Scientist: The surface this binder covers is a stretch of helices and a connecting loop on a heat shock protein DnaJ domain protein. The binder is an 81-residue minibinder.

The target sequence is: MQQKKLSPENVYKASRILDLGERASLADIKNRYRKLIKSWHPDKCNDKPEQCREKTKEITWAYEIIVSYCNNYLYSFKKDDIVNNLPVDIQMKERWKKQFMDGHFSL

The starting design is: NRRKRLRKELRIQYRLLIRLDDILDGGDDNVDEIKKILKDVKDEDPEIGEELYKLVVEEAPSVDDAVDRVDKKYVETMIAL

The predicted pose of the binder on its target:
């Protein structure tokens, strides 16, 4: 129970356990968690089942912390901040549009 | 024995997770394929299969949620081992 406490130290530790980059979507986080859990499949620890058990506990704890962090995150709705938090393909389209409109270009 | 039973459950759950992830990667709406997968699980072990069928087919509103439910069961079984 105390291992699920939301704190800066726990969030950072959890992010390292899941090997998250500096920025990740919720979908990326879920996919990373699922891959890690499956990498500790039952045949990996036949001789030492405690190793898979402890790894599974560690990964599950980390995921629960990160989900709590995301659920309590305060999103910015400032107009200038929104573009930086959209999917990369949309960000690129928006920046291309701004560059084209700001830098008057005759074709 | 109990340990052997848990290992059997774990392997079945693991294989189910792999197959559900494949469906999720290919698209979310393939109920008929999911039912075929769960039939295979029931054929292997009727008790385990019925439990997983309930979680995946009857209770889960989506393939993504079904993966979450089976993953939770897998984690619980792994911790009990």
């Amino acid at each position: 129970m105390q291992q699920k406490k939301l704190s800066p130290e726990n969030v950072y530790k959890a992010s390292r356990i899941l090997d998250l980059g500096e920025r990740a979507s919720l979908a990326d986080i879920k996919n990373r968690y699922r891959k890690l859990i499956k990498s500790w499949h039952p045949d990996k620890c036949n001789d030492k089942p405690e190793q898979c058990r402890e790894k599974t506990k560690e990964i599950t704890w980390a995921y629960e912390i990160i989900v709590s962090y995301c659920n309590n995150y305060l999103y910015s709705f400032k107009k200038d901040d929104i573009v930086n938090n959209l999917p990369v393909d949309i960000q690129m389209k928006e920046r291309w549009k701004k560059q084209f409109m700001d830098g008057h270009f005759s074709l | 024995n109990r340990r052997k039973r848990l290992r059997k459950e774990l392997r079945i759950q693991y294989r189910l997770l792999i197959r559900l992830d494949d469906i999720l990667d290919g698209g979310d709406d393939n109920v008929d394929e999911i039912k075929k997968i769960l039939k295979d699980v029931k054929d292997e072990d009727p008790e385990i299969g019925e439990e997983l069928y309930k979680l995946v087919v009857e209770e889960a509103p989506s393939v993504d949620d079904a993966v979450d439910r089976v993953d939770k069961k897998y984690v619980e079984t792994m911790i009990a081992l």

How do they meet?

Colleague: Binder helix 1 lies along target K38 to N46, while helix 4 runs from target K30 and R34, past I37, toward T56 and K57. Every structure here is computed, and every verdict on binding is inferred from those structures without measurement.

Scientist: What does Y14H, in helix 1, do in the first round?

Colleague: It makes the design more likely to bind, by the model. The tyrosine rests against target K38, H41 and P42. Histidine keeps those neighbours and adds a hydrogen bond to the K38 backbone, while binder L17 also settles against K38. The smaller ring probably puts a nitrogen where the backbone can use it. Y14H is carried forward.

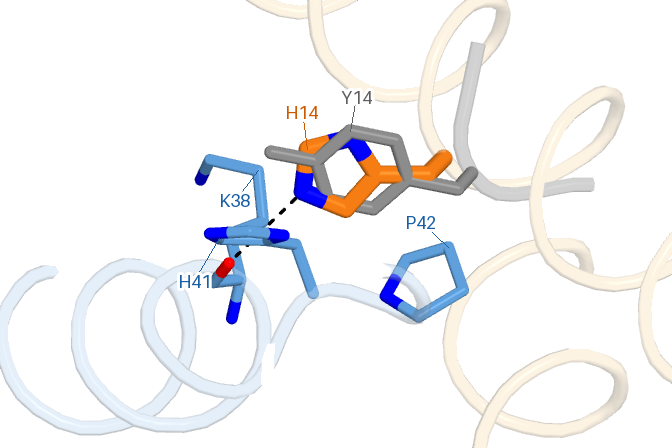
Y14H beside target K38, H41 and P42, with the old side chain in gray, the new one in orange and target residues in blue. Throughout, dashed lines are the polar contacts of just the one model drawn; the text counts only contacts that most of the models share.

Scientist: And L17F, a turn along that helix?

Colleague: The model rates it less likely to bind than the best design so far. Leucine touches target K38, and phenylalanine reaches R34 and I37 too. Binder D21 gains a salt bridge to target R34, but binder R11 loses target P42 and binder V75 loses target I37. The ring may unsettle the surrounding fit, so leucine stays.

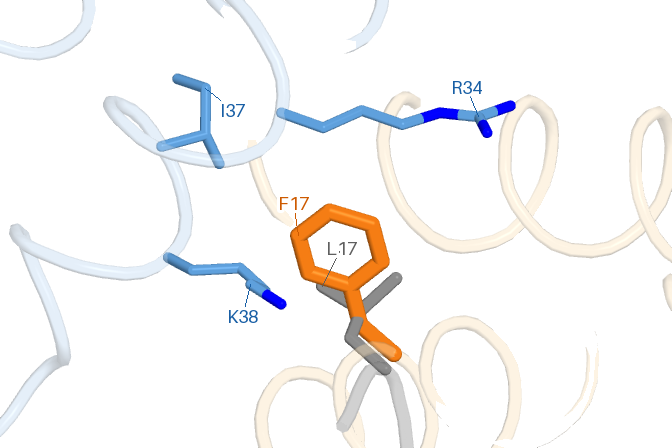
L17F with target R34, I37 and K38.

Scientist: What about H14F together with N30S in a loop and K39D in helix 2?

Colleague: Predicted binding becomes far less likely, and the set is dropped. Phenylalanine still meets target K38 and H41 but loses P42 and the backbone hydrogen bond, which its ring cannot make. Binder Y74 also loses its bond to the target W40 backbone. Binder positions 30 and 39 have no lasting target contact before or after, which suggests H14F is responsible, though the round doesn't isolate it.

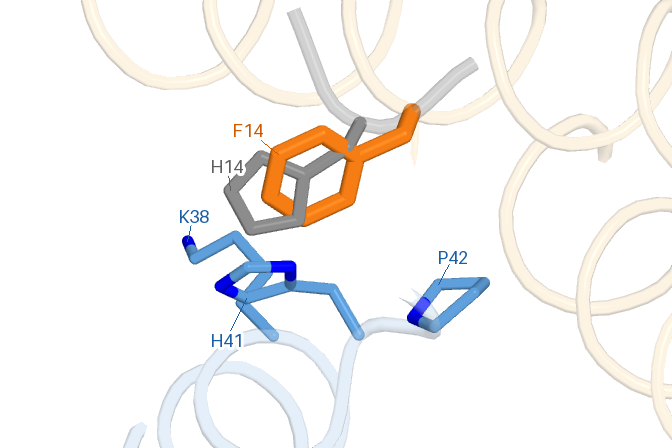
H14F with target K38, H41 and P42.

Scientist: How does R7M fare, early in helix 1?

Colleague: This design is more likely to bind, by the model. Arginine touches and hydrogen-bonds to target N46. Methionine gives up the bond but lies against both N46 and P42, and binder L81 picks up target C45. A flexible nonpolar chain plausibly suits the proline ring. R7M joins Y14H in the best design so far.

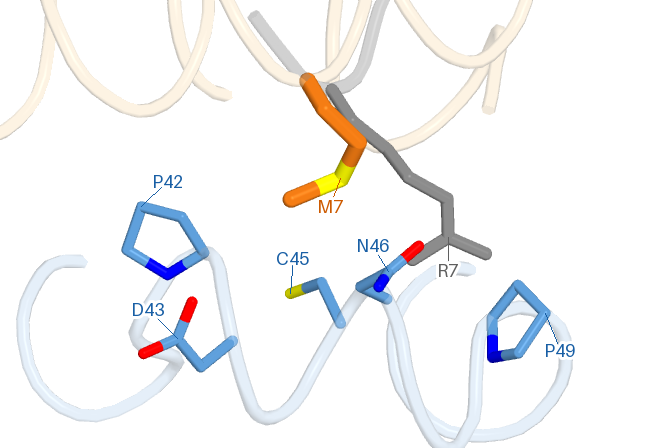
R7M with target P42, D43, C45, N46 and P49.

Scientist: What happens with L10I, in the same helix?

Colleague: It is far less likely to bind in the prediction, so leucine remains. Either side chain touches target P42, but binder Y74 now loses P42 and binder L81 loses target P49. Binder D71 trades a salt bridge with target R34 for contact with Y33. Isoleucine branches next to the backbone and may shift how the helices sit, although the local contact doesn't explain so large a drop.

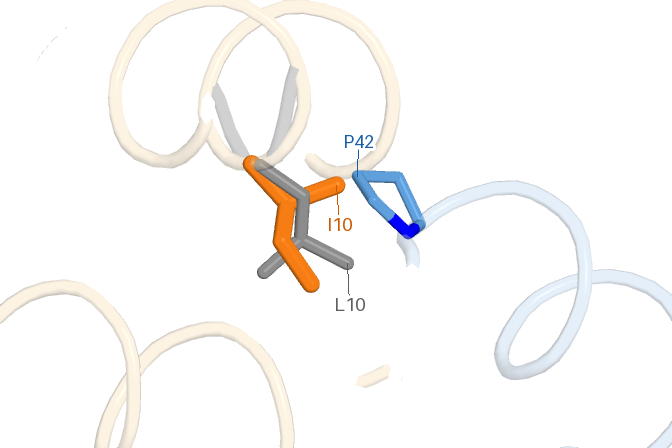
L10I with target P42.

Scientist: Suppose a round combines L10R with Y74N and V75R in helix 4.

Colleague: By the model, binding is far less likely, and none is kept. The variant has no reliable placement on the target. Beforehand, binder L10 and Y74 cover target P42, and binder Y74 and V75 cover target I37. Charged and polar replacements probably spoil that nonpolar patch, but their effects can't be separated.

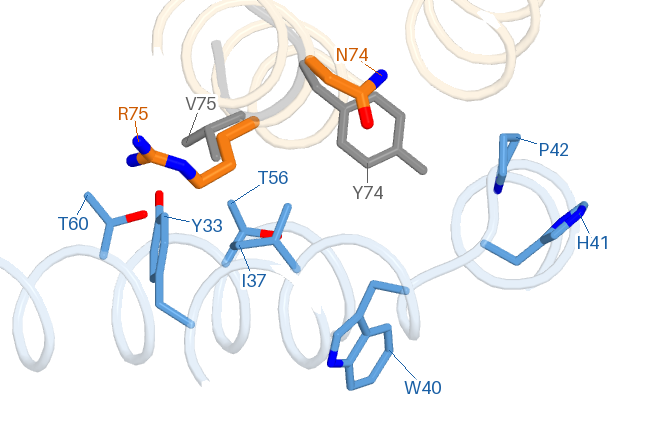
V75R and Y74N, with the variant laid onto the earlier design's pose, near target Y33, I37, W40, P42 and T56.

Scientist: And R3H, R11W and L17E, all in helix 1?

Colleague: That set is also predicted to be far less likely to bind and is discarded. In the best design so far, binder R3 hydrogen-bonds to target N46, binder R11 meets target P42 and D43, and binder L17 touches target K38. The model cannot settle on a position for the variant, so there are no trustworthy new contacts to show which substitution matters.

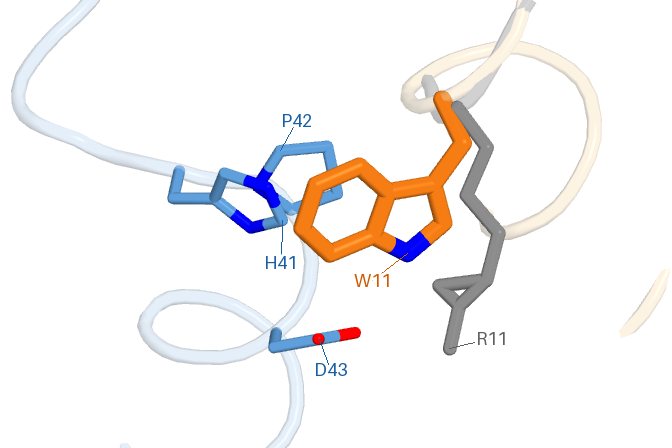
R11W, with the variant laid onto the earlier design's pose, near target H41, P42 and D43.

Scientist: What does L24R do, farther along helix 1?

Colleague: It leaves the design far less likely to bind, according to the model. Leucine only grazes target R34. Arginine brings a positive charge close to it, and binder D71 loses its salt bridge to that same residue. Repulsion is a reasonable inference, and leucine is retained.

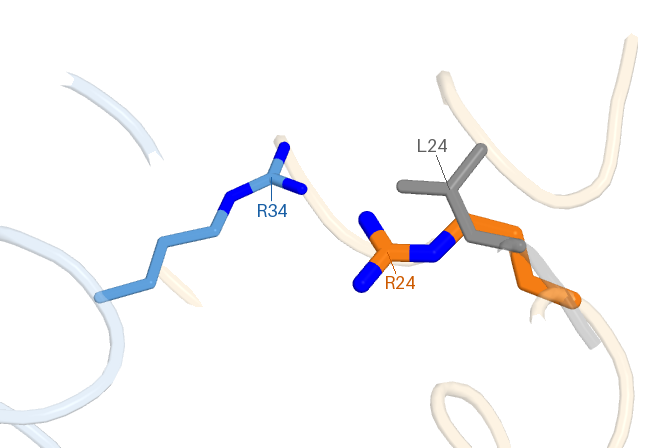
L24R with target R34.

Scientist: How about L10H, with D68E and M78V in helix 4?

Colleague: The computed result is a design far less likely to bind, with no dependable pose, so it is set aside. Originally binder L10 touches target P42, binder D68 pairs with target K30 and R34, and binder M78 lies against target C45, C52 and T56. Histidine is more polar, glutamate longer and valine shorter than what each replaces. Any of these could contribute.

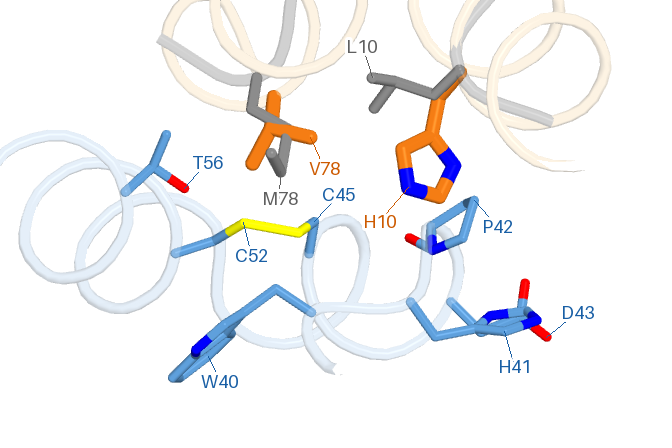
M78V and L10H, with the variant laid onto the earlier design's pose, near target P42, C45, C52 and T56.

Scientist: What comes of K54R in helix 3, with D71L and I79M in helix 4?

Colleague: Together they make binding more likely, by the model, and all are carried forward. Binder D71 has a salt bridge to target R34, whereas leucine nestles against Y33, R34 and I37. Binder position 54 makes no steady contact either way, and binder M79 keeps target K57 while losing T56. Extra nonpolar coverage by L71 is the most plausible reason, but no variant tests it alone.

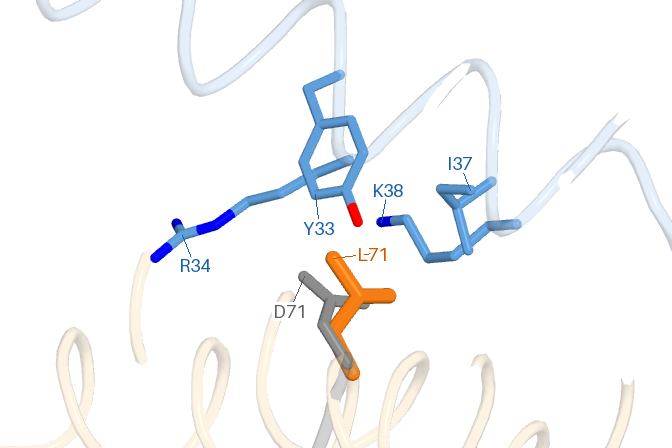
D71L with target Y33, R34, I37 and K38.

Scientist: On that design, what does D21Y in helix 1 do?

Colleague: The model finds it far less likely to bind. Aspartate forms a salt bridge with target K38, while tyrosine only leans on K38 and R34. Binder H14 loses its hydrogen bond to the target K38 backbone, and binder L17 loses that residue too. Binder M79 gains target T56 and T60, apparently without compensating. The charge pair seems to help hold helix 1 in place, and D21 stays.

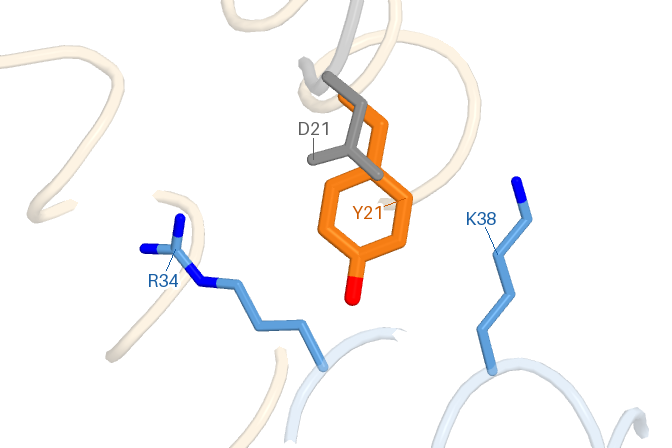
D21Y with target R34 and K38.

Scientist: And D64F, in helix 4?

Colleague: Binding is again predicted to be far less likely, so aspartate is kept. Binder D64 forms salt bridges with target K30 and R34, and its backbone hydrogen-bonds to R34. Phenylalanine finds no stable partner, and binder D68 loses its own bridges to those residues. Binder D21 gains one to target R34, but this basic patch appears to need the acids of helix 4.

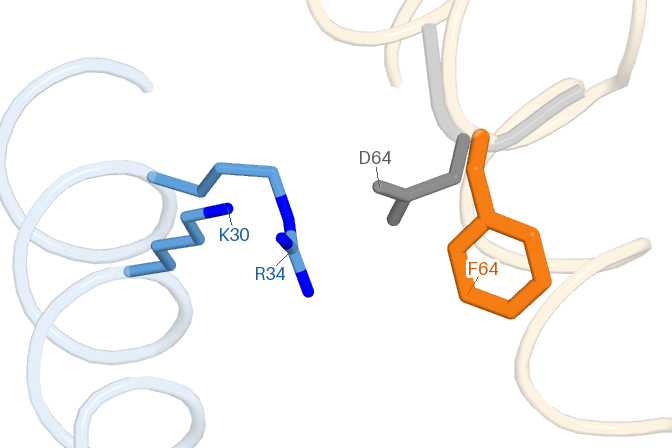
D64F with target K30 and R34.

Scientist: What about L81I, in the loop at the binder's C terminus?

Colleague: It is about as likely to bind as before, by the model. Leucine touches target C45 and P49. Isoleucine keeps P49, loses C45 and hydrogen-bonds through its backbone to target R53, while binder M79 gains target T56. The changes may roughly cancel, and the substitution isn't adopted.

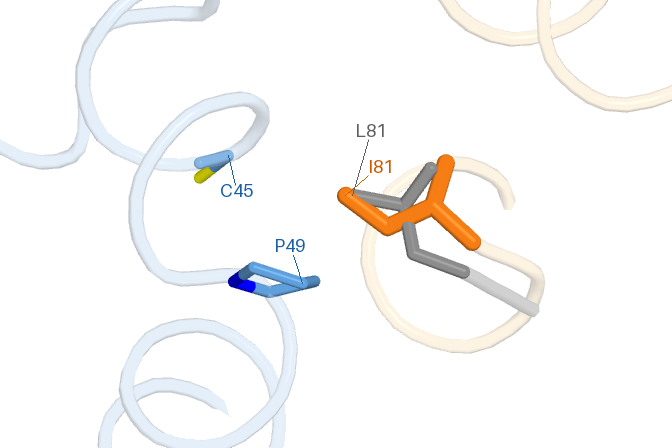
L81I with target C45 and P49.

Scientist: How does the round with V75T, in helix 4, go?

Colleague: The variant is far less likely to bind in the model. Valine sits against target I37. Threonine instead hydrogen-bonds to target Y33 and touches target T60 and E64, with the binder in a different pose. The side chains are similar in shape, so the hydroxyl probably suits the nonpolar site poorly. Valine stays.

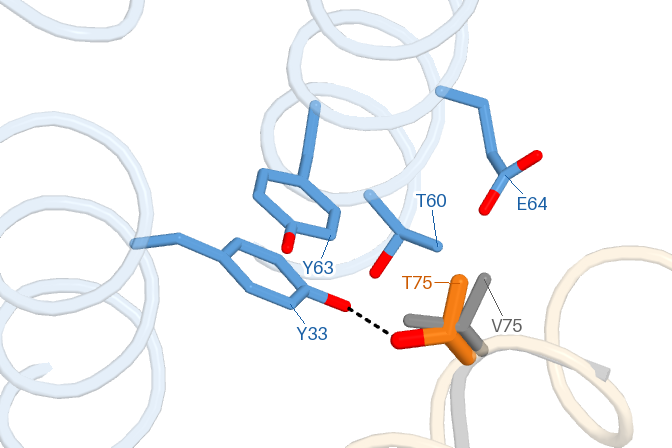
V75T, with the old binder laid onto the new pose, near target Y33, T60, Y63 and E64.

Scientist: And V67K, in the same helix?

Colleague: The predicted likelihood of binding is essentially unchanged, and valine remains. Both side chains lie against target R34, although lysine brings a like charge near it. Perhaps the neighbouring binder acids D64 and D68 offset that charge, which would explain the contrast with L24R.

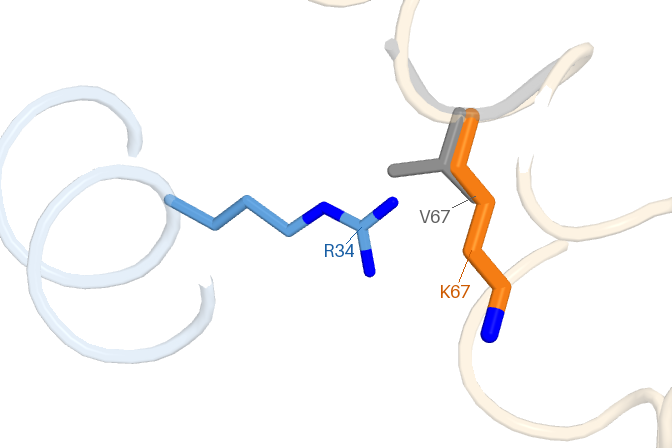
V67K with target R34.

Scientist: What does L81E do at the C terminus?

Colleague: It makes the design less likely to bind, by the model, and is dropped. Glutamate forms a salt bridge with target R53 but abandons C45 and P49. Since isoleucine keeps P49 and is tolerated, nonpolar contact there seems worth more than this charge pair.

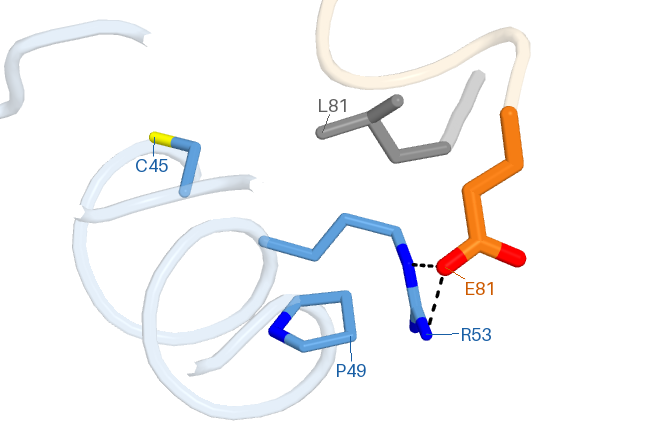
L81E with target C45, P49 and R53.

Scientist: And R11K, in helix 1?

Colleague: The model sees binding as about equally likely. Arginine touches target P42 and forms a salt bridge with D43. Lysine keeps only P42, and binder M79 gains target T56. That bridge therefore looks dispensable, though with no gain from the substitution, arginine stays.

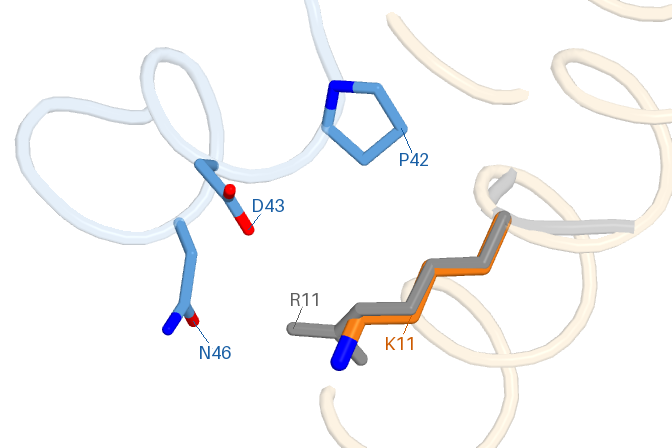
R11K with target P42, D43 and N46.

Scientist: Which design comes out best overall?

Colleague: The one carrying Y14H, R7M, K54R, D71L and I79M. By the model, it is far more likely to bind than the starting design, and its interface is predicted with confidence.

Its sequence is: NRRKRLMKELRIQHRLLIRLDDILDGGDDNVDEIKKILKDVKDEDPEIGEELYRLVVEEAPSVDDAVDRVLKKYVETMMAL

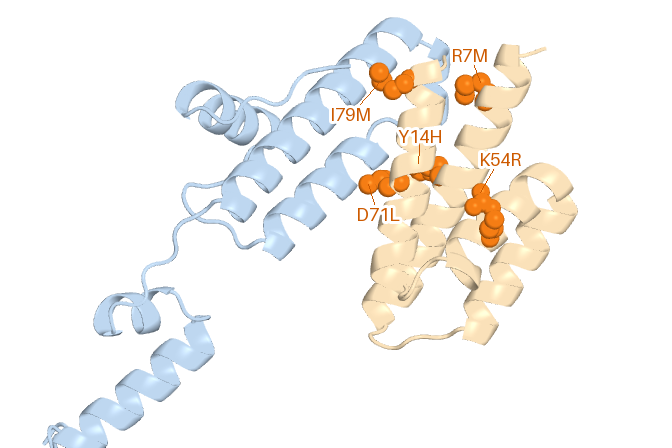
The whole final complex, with the target in pale blue, the binder in pale orange and side chains that differ from the start as orange spheres.

Scientist: So what does this target want from a binder?

Colleague: The predictions favor nonpolar coverage of target P42 by binder M7, L10 and Y74, and of target I37 by binder L71, Y74 and V75. Binder M78 and L81 extend that coverage toward target C45, P49 and C52. The evidence for binder positions 71, 74 and 78 comes from contacts and combined substitutions, so it is less direct. The predictions also favor histidine at binder position 14, bonded to the target K38 backbone, and acids facing the target's basic side chains: binder D21 for K38, and binder D64 and D68 for K30 and R34.

They disfavor aromatic rings in place of binder D21 or D64, phenylalanine at 17, arginine at 24, and even the small changes to isoleucine at 10 or threonine at 75. There is some freedom at binder positions 11, 67 and 81, but at 81 they favor keeping a nonpolar side chain over gaining a salt bridge.